Client: The target is a GTP cyclohydrolase 1 type 2 homolog from Rikenellaceae.

Target sequence: MKIKQITDVIERFAPLALQESYDNAGLVVGRPDSEVSRALLAVDVTEAVLDEAEREGCGLVITHHPIVFHPLKRFNSADCVQRCVERAIRSGIALYACHTNLDSTPHGMSWRLASLVGVGELRVLEPSPSGVPDAGFGVVGELCEAMPAEAFLRRVMERTGARVVRHSALGDRPVRRVAVCTGAGASLIGAARCAGADLYVTSDLKYNDFMTPDGAFVVADIGHFESEYCAIELLFDVLSKNLRTFAVRRSEASRNPVHYMV

Starting minibinder: MSYKDLSKEEKVKVIGKKFGLDDKETKKAYKKFRKERKKQLKEEGKEDFLDASSPLDRAWRSWLIRNYPENYKKYLKNN

In silico complex, binder last:
Amino acid sequence: MKIKQITDVIERFAPLALQESYDNAGLVVGRPDSEVSRALLAVDVTEAVLDEAEREGCGLVITHHPIVFHPLKRFNSADCVQRCVERAIRSGIALYACHTNLDSTPHGMSWRLASLVGVGELRVLEPSPSGVPDAGFGVVGELCEAMPAEAFLRRVMERTGARVVRHSALGDRPVRRVAVCTGAGASLIGAARCAGADLYVTSDLKYNDFMTPDGAFVVADIGHFESEYCAIELLFDVLSKNLRTFAVRRSEASRNPVHYMV
Amino acid sequence: MSYKDLSKEEKVKVIGKKFGLDDKETKKAYKKFRKERKKQLKEEGKEDFLDASSPLDRAWRSWLIRNYPENYKKYLKNN
Repeated sequence: MKIKQITDVIERFAPLALQESYDNAGLVVGRPDSEVSRALLAVDVTEAVLDEAEREGCGLVITHHPIVFHPLKRFNSADCVQRCVERAIRSGIALYACHTNLDSTPHGMSWRLASLVGVGELRVLEPSPSGVPDAGFGVVGELCEAMPAEAFLRRVMERTGARVVRHSALGDRPVRRVAVCTGAGASLIGAARCAGADLYVTSDLKYNDFMTPDGAFVVADIGHFESEYCAIELLFDVLSKNLRTFAVRRSEASRNPVHYMV
Repeated sequence: MSYKDLSKEEKVKVIGKKFGLDDKETKKAYKKFRKERKKQLKEEGKEDFLDASSPLDRAWRSWLIRNYPENYKKYLKNN
């Protein structure tokens, strides 16, 4: 199957035009007219993921994060990024990224995570400047019944597999309205408050982000990998439904780089 | 012409308009945003002069939400 046929399926769901202006989503290594028999889905391109791709005969690796984000001037194996690019070219493995366009597409990553943790009646938190309906970063919606903040966060841990949740002070108020943004969503704290959310789930929050006033609004950091693993399941569903004769695999080597000691 | 193909100036105005600002109001607000952001980066020991086509779009949208919360609520209802 030609790579273009595979990437066209992804791009019908998550158009490249929805990516942020600074992003590098799309085909990073390889040719659209090349033939491949299998694809491997991973969060990141790593040497371990490339080992798996070679071992499993995957000529295309599809990731959420692009291997090349900042322009490269040299290819002399000086760092992991260069080594992965050089190896992919040498081994004939194409590298494709579905990045901020997957975050912002209608019913994208934040929609998937919000649904997983029981938030319904979803609408986009920060609408895309493109004007595409339901496109944008983050979502806000409602729990079917209000519940204590601690109980909701325990549900999040159970359903996402997050082992640690960092959170601001939990108030006595029941949580009904919840905002969700996969990945690094500190920039949407203000939007979540303005939307009237009782609690905001995201990742990569810093110390000062937890200084929410009066406990009326809770911020929760569930971990970056934990919040974005839904990208793999989302892409798997899109590809499996539209390419019935094409083999797509979820990487076993794509693992959380963050480890916890408690 | 899609949003991604617009110039920096055009992108700033399109976003401002979605928050109910005309071109003149947008220019004034954007200058204030840029001044505040430059000061913040210096206080953090960072002189990260992000180019005009890069993360400034997200920072600008976030700044508008914080400074024009009632306009943001209207923007949400219309989208």

Consultant: All structures and binding outcomes here are computed, not measured.

Client: The first trial makes the swaps D57P and R66E in binder helix 3. D57 hydrogen-bonds to target S21; R66 has no steady contact. Which way would binding move?

Consultant: Upward, by prediction, so this becomes the template, the best design so far. P57 rests against target Y22, and E66 grazes target G190. Proline may suit that aromatic ring, but either swap could be responsible.

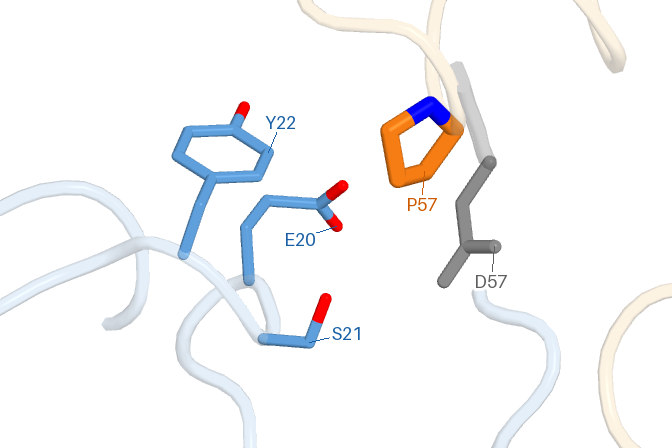
D57P near target E20, S21 and Y22, with the old side chain gray, the new orange and the target blue. Throughout, dashed lines are the polar contacts of just the one model drawn; the description keeps to bonds found in a majority of the models.

Client: Binder loop residue Y3 touches target P129 and S130, and I65 in helix 3 meets target A191. Do Y3V and I65F affect binding at all?

Consultant: Yes, they weaken predicted binding, so the template stays. V3 keeps only target P129, while F65 adds target E126 and G190. Valine may cover too little, or phenylalanine may fit awkwardly.

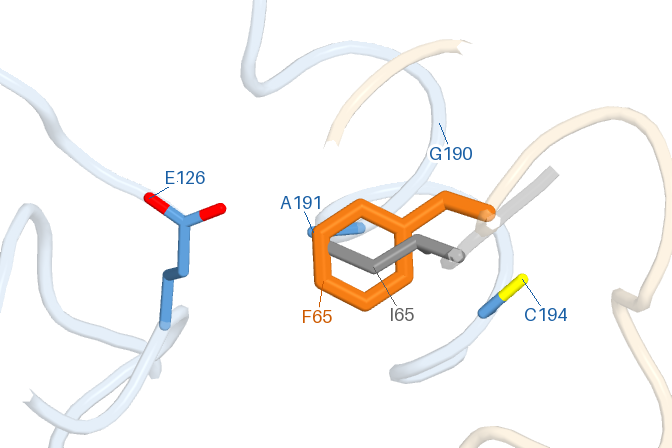
I65F near target E126, G190, A191 and C194.

Client: In helix 3, R61 forms salt bridges with target E20 and E126. Is binding increased, decreased or unchanged by R61M?

Consultant: Increased, as modelled, and M61 joins the template. It lies against target E126, P127 and P129, and the binder shifts, bringing its K18 and F19 onto target P127. A flexible nonpolar chain against proline rings may be worth more than the salt bridges.

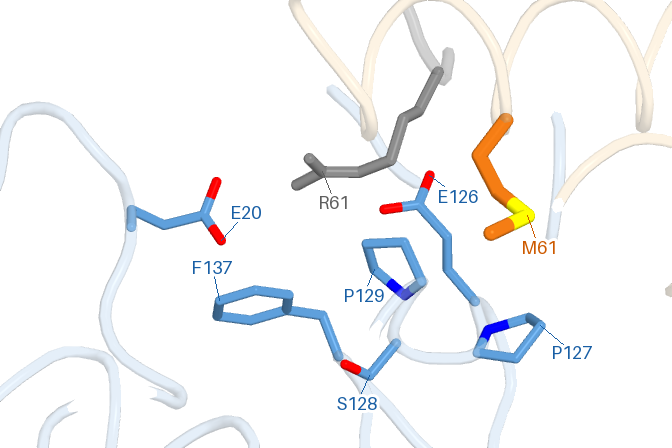
R61M near target E20, E126, P127 and P129.

Client: K39 in helix 2 has no steady contact, M61 lines that target loop, and S62 hydrogen-bonds to target E126. True or false: K39E, M61F and S62Q would cost binding.

Consultant: True, the predicted loss is large. E39 stays uninvolved, and Q62 keeps the bond while touching target S187. F61 holds only target P127, which binder K18 and F19 leave. The rigid ring may fit poorly, though it isn't tested alone.

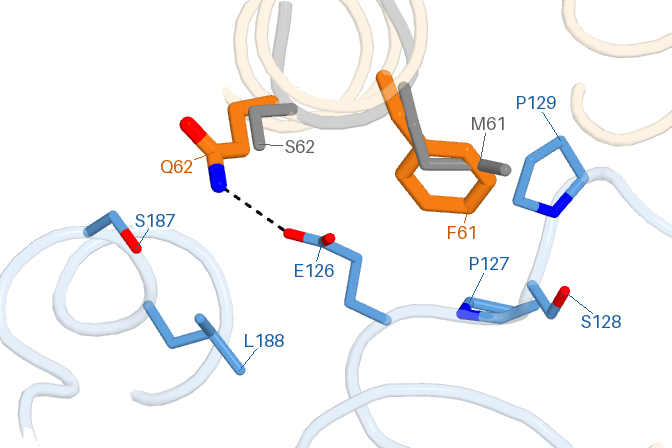
M61F and S62Q near target E126, P127 and S187.

Client: R58 touches target E20 and F137 and pairs with target E126, which binder M61 also contacts. If the template acquires R58K and M61D, where does binding go?

Consultant: Sharply downward, by prediction, with no reliable bound structure. Aspartate may be repelled by target E126, and lysine lacks arginine's broad, flat tip.

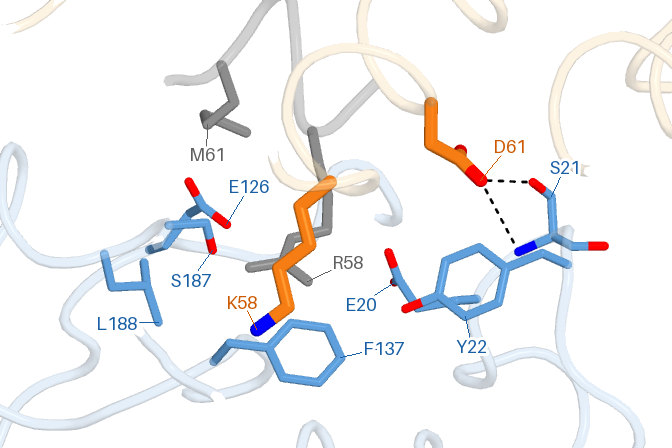
R58K and M61D near target E20, E126 and F137.

Client: R58 has those same partners, and E66 touches target G190. Do R58Y and E66R change anything?

Consultant: Yes, they greatly weaken expected binding, and the binder's placement becomes uncertain. Losing the salt bridge is a plausible cause, although restoring binder R66 could contribute.

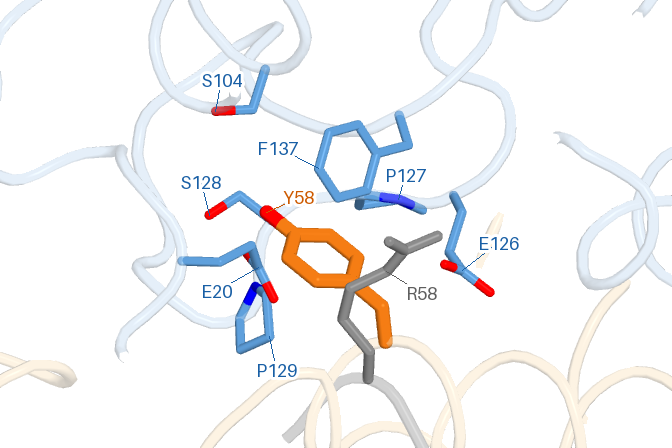
R58Y near target E20, E126 and F137.

Client: L76 in helix 4 sits against target A195. How would you classify binding with L76A?

Consultant: Decreased, as computed. A76 only brushes target P127, and the binder shifts, gaining hydrogen bonds to the target backbone but drawing its K18, F19 and M61 off that proline. Leucine's nonpolar reach probably helps keep the binder seated.

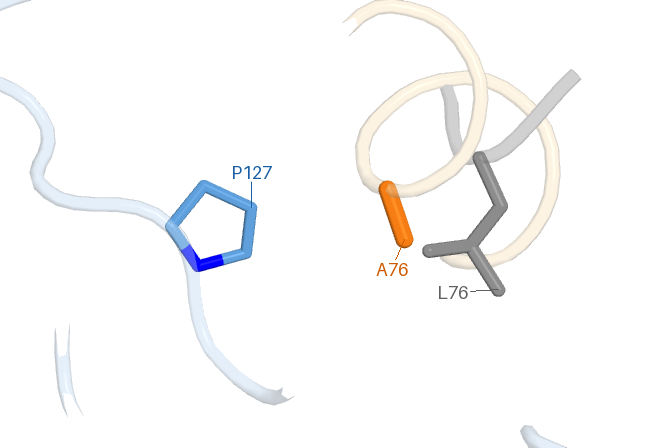
L76A near target P127, with the old binder laid onto the new pose.

Client: M61 lines the target's proline loop, I65 touches target A191 and C194, and L76 meets target A195. True or false: M61Y, I65F and L76Y would sacrifice binding.

Consultant: True, much of it is predicted to go, and no dependable arrangement emerges. Three aromatic rings may be too bulky where slimmer chains fit.

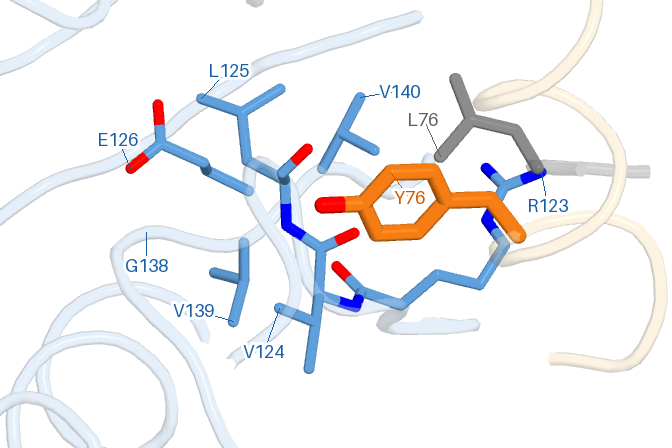
L76Y near target R123, V124 and V140, with the variant laid onto the earlier pose.

Client: M61 touches target E126, P127 and P129; Y75 in helix 4 shares that P127. Which direction would M61N with Y75W take binding?

Consultant: Far downward, in the prediction. N61 hydrogen-bonds to the backbone of target P127, and W75 touches target V124 and P127. These contacts may not repay the loss of methionine's nonpolar packing.

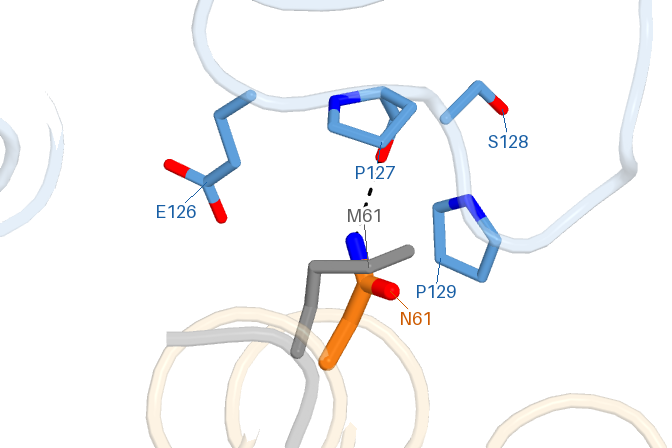
M61N near target E126, P127, S128 and P129.

Client: P57 touches target P129, S62 hydrogen-bonds to target E126, and K73 in helix 4 grazes target C194. Do P57D, S62N and K73Q make any difference?

Consultant: Yes, they strengthen predicted binding, and all enter the template. D57 has no steady contact, N62 keeps the bond, and Q73 hydrogen-bonds to the backbone of target C194. Binder S54 also gains contacts with target E20 and S21. The added hydrogen bonds may explain it, but no single swap can take the credit.

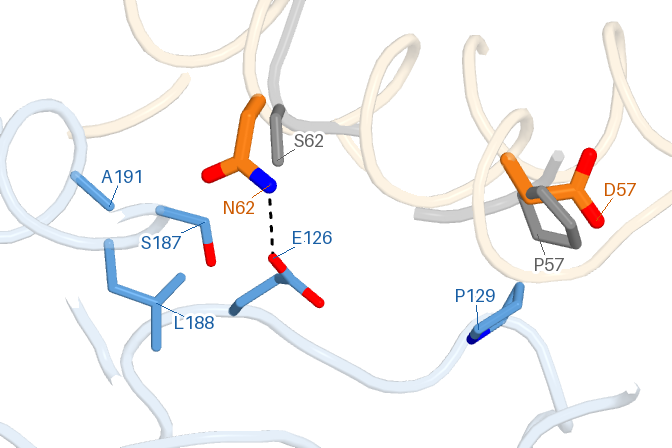
S62N and P57D near target E126, P129 and S187.

Client: R58 now forms salt bridges with target E20 and E126, and M61 touches target E126 and P127. Classify binding after R58H and M61I.

Consultant: Decreased, by prediction. In a shifted pose, H58 hydrogen-bonds to target E126 and S187, while I61 trades target P127 for P129. Mostly uncharged histidine probably cannot replace the salt bridges, and branched isoleucine may follow the loop less well.

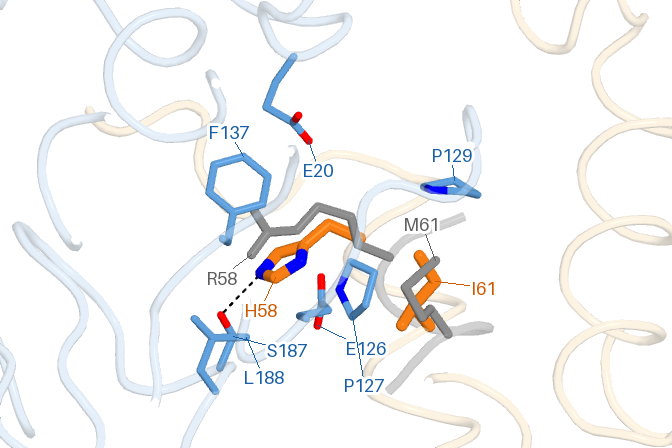
R58H and M61I near target E20, E126, P129 and S187.

Client: K18 in helix 1 and M61 both touch target P127. True or false: K18Y with M61R would cost binding.

Consultant: True, modelled binding falls. Y18 keeps that contact, and R61 regains salt bridges with target E20 and E126 but leaves P127. This fits the earlier preference for methionine, though Y18 may contribute.

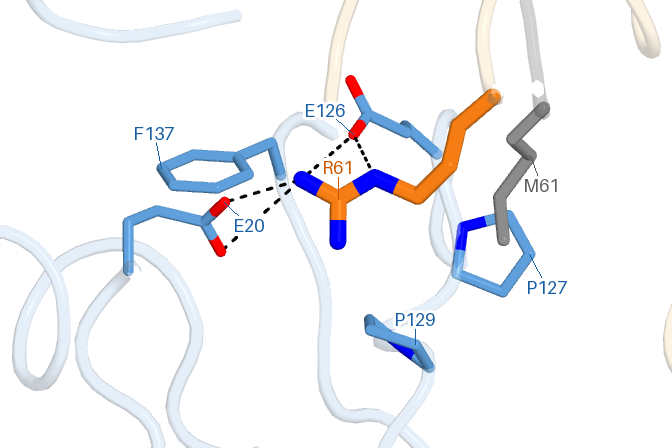
M61R near target E20, E126, P127 and P129.

Client: Suppose K18E and M61I alter those two contacts with target P127, while R58L replaces the salt-bridging arginine. Where would binding head?

Consultant: Steeply downward, as computed, with no trustworthy placement. Leucine cannot pair with the target's glutamates, and the added negative charge may make matters worse.

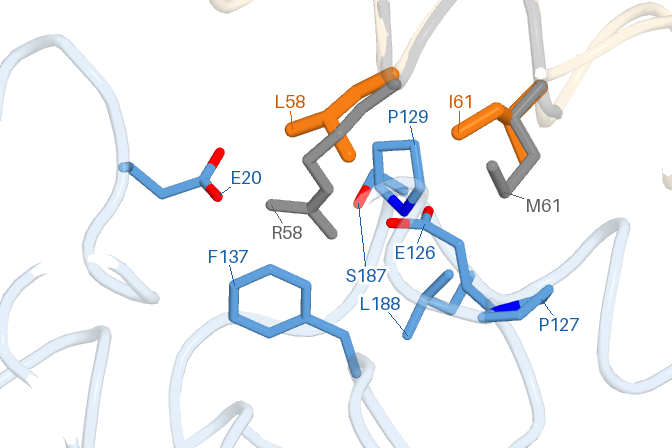
R58L and M61I near target E20, E126 and P127, with the variant laid onto the earlier pose.

Client: N62 hydrogen-bonds to target E126, and E66 touches target G190 and C194. Do N62Y and E66Y do anything to binding?

Consultant: Yes, they are predicted to weaken it severely, leaving the bound structure uncertain. Two tyrosines may crowd the place where binder helix 3 meets the target helix.

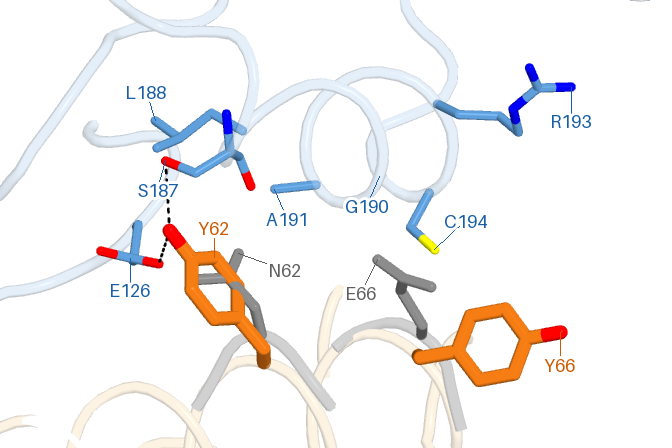
N62Y and E66Y near target E126, S187, G190 and C194.

Client: Y3 covers target P129 and S130, N62 bonds to target E126, and L76 meets target A195. How does binding fare with Y3K, N62Y and L76A?

Consultant: Greatly decreased, as modelled, with no reliable contacts to read. L76A is unfavorable alone, and losing a ring at binder position 3 or adding one at 62 probably compounds that.

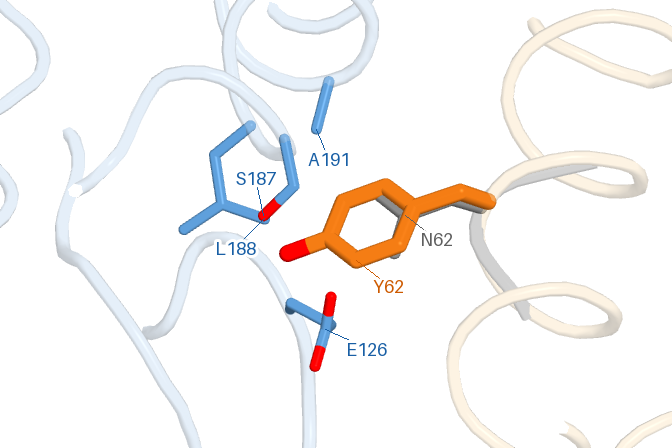
N62Y near target E126, S187 and A191, with the variant laid onto the earlier pose.

Client: S54 in helix 3 hydrogen-bonds to target E20 and S21, and L76 touches target A195. True or false: S54K with L76Y would lose binding.

Consultant: True, the expected loss is large. K54 has no steady partner, Y76 turns to target R123 and V124, and binder F19 and M61 leave target P127. Lysine probably cannot reproduce serine's close hydrogen bonds, and tyrosine may unseat the binder.

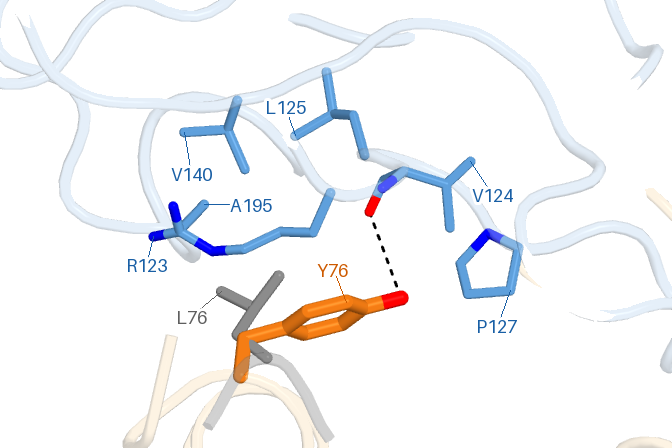
L76Y near target R123, V124 and A195.

Client: Which design is best overall?

Consultant: The template from the tenth trial, predicted to bind far better than the start. It carries R61M, S62N, R66E and K73Q, with position 57 back to aspartate.

Its sequence: MSYKDLSKEEKVKVIGKKFGLDDKETKKAYKKFRKERKKQLKEEGKEDFLDASSPLDRAWMNWLIENYPENYQKYLKNN

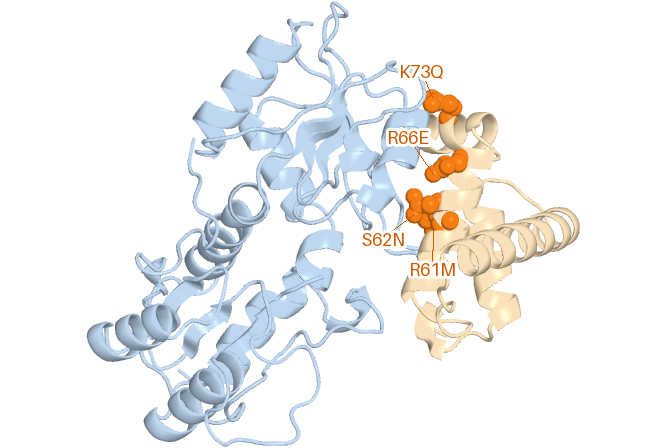
The final complex, target pale blue and binder pale orange, with side chains that differ from the start as orange spheres.

Client: What does this target want from a binder?

Consultant: The predictions favor flexible, nonpolar M61 against target E126 and P127, and L76 reaching target A195. Single swaps support both.

Combined swaps suggest, less firmly, positively charged R58 for target E20 and E126, small polar S54 for target E20 and S21, and compact N62 for target E126. They also favor aliphatic I65, along with E66 and Q73, against the target helix around C194, and aromatic Y3 on target P129.

They argue against removing the arginine at binder position 58, putting charge or polarity at 61, shortening 76, or adding aromatic bulk at 61, 62, 65, 66 or 76. Extra polar contacts seem a poor trade when they cost packing around target P127.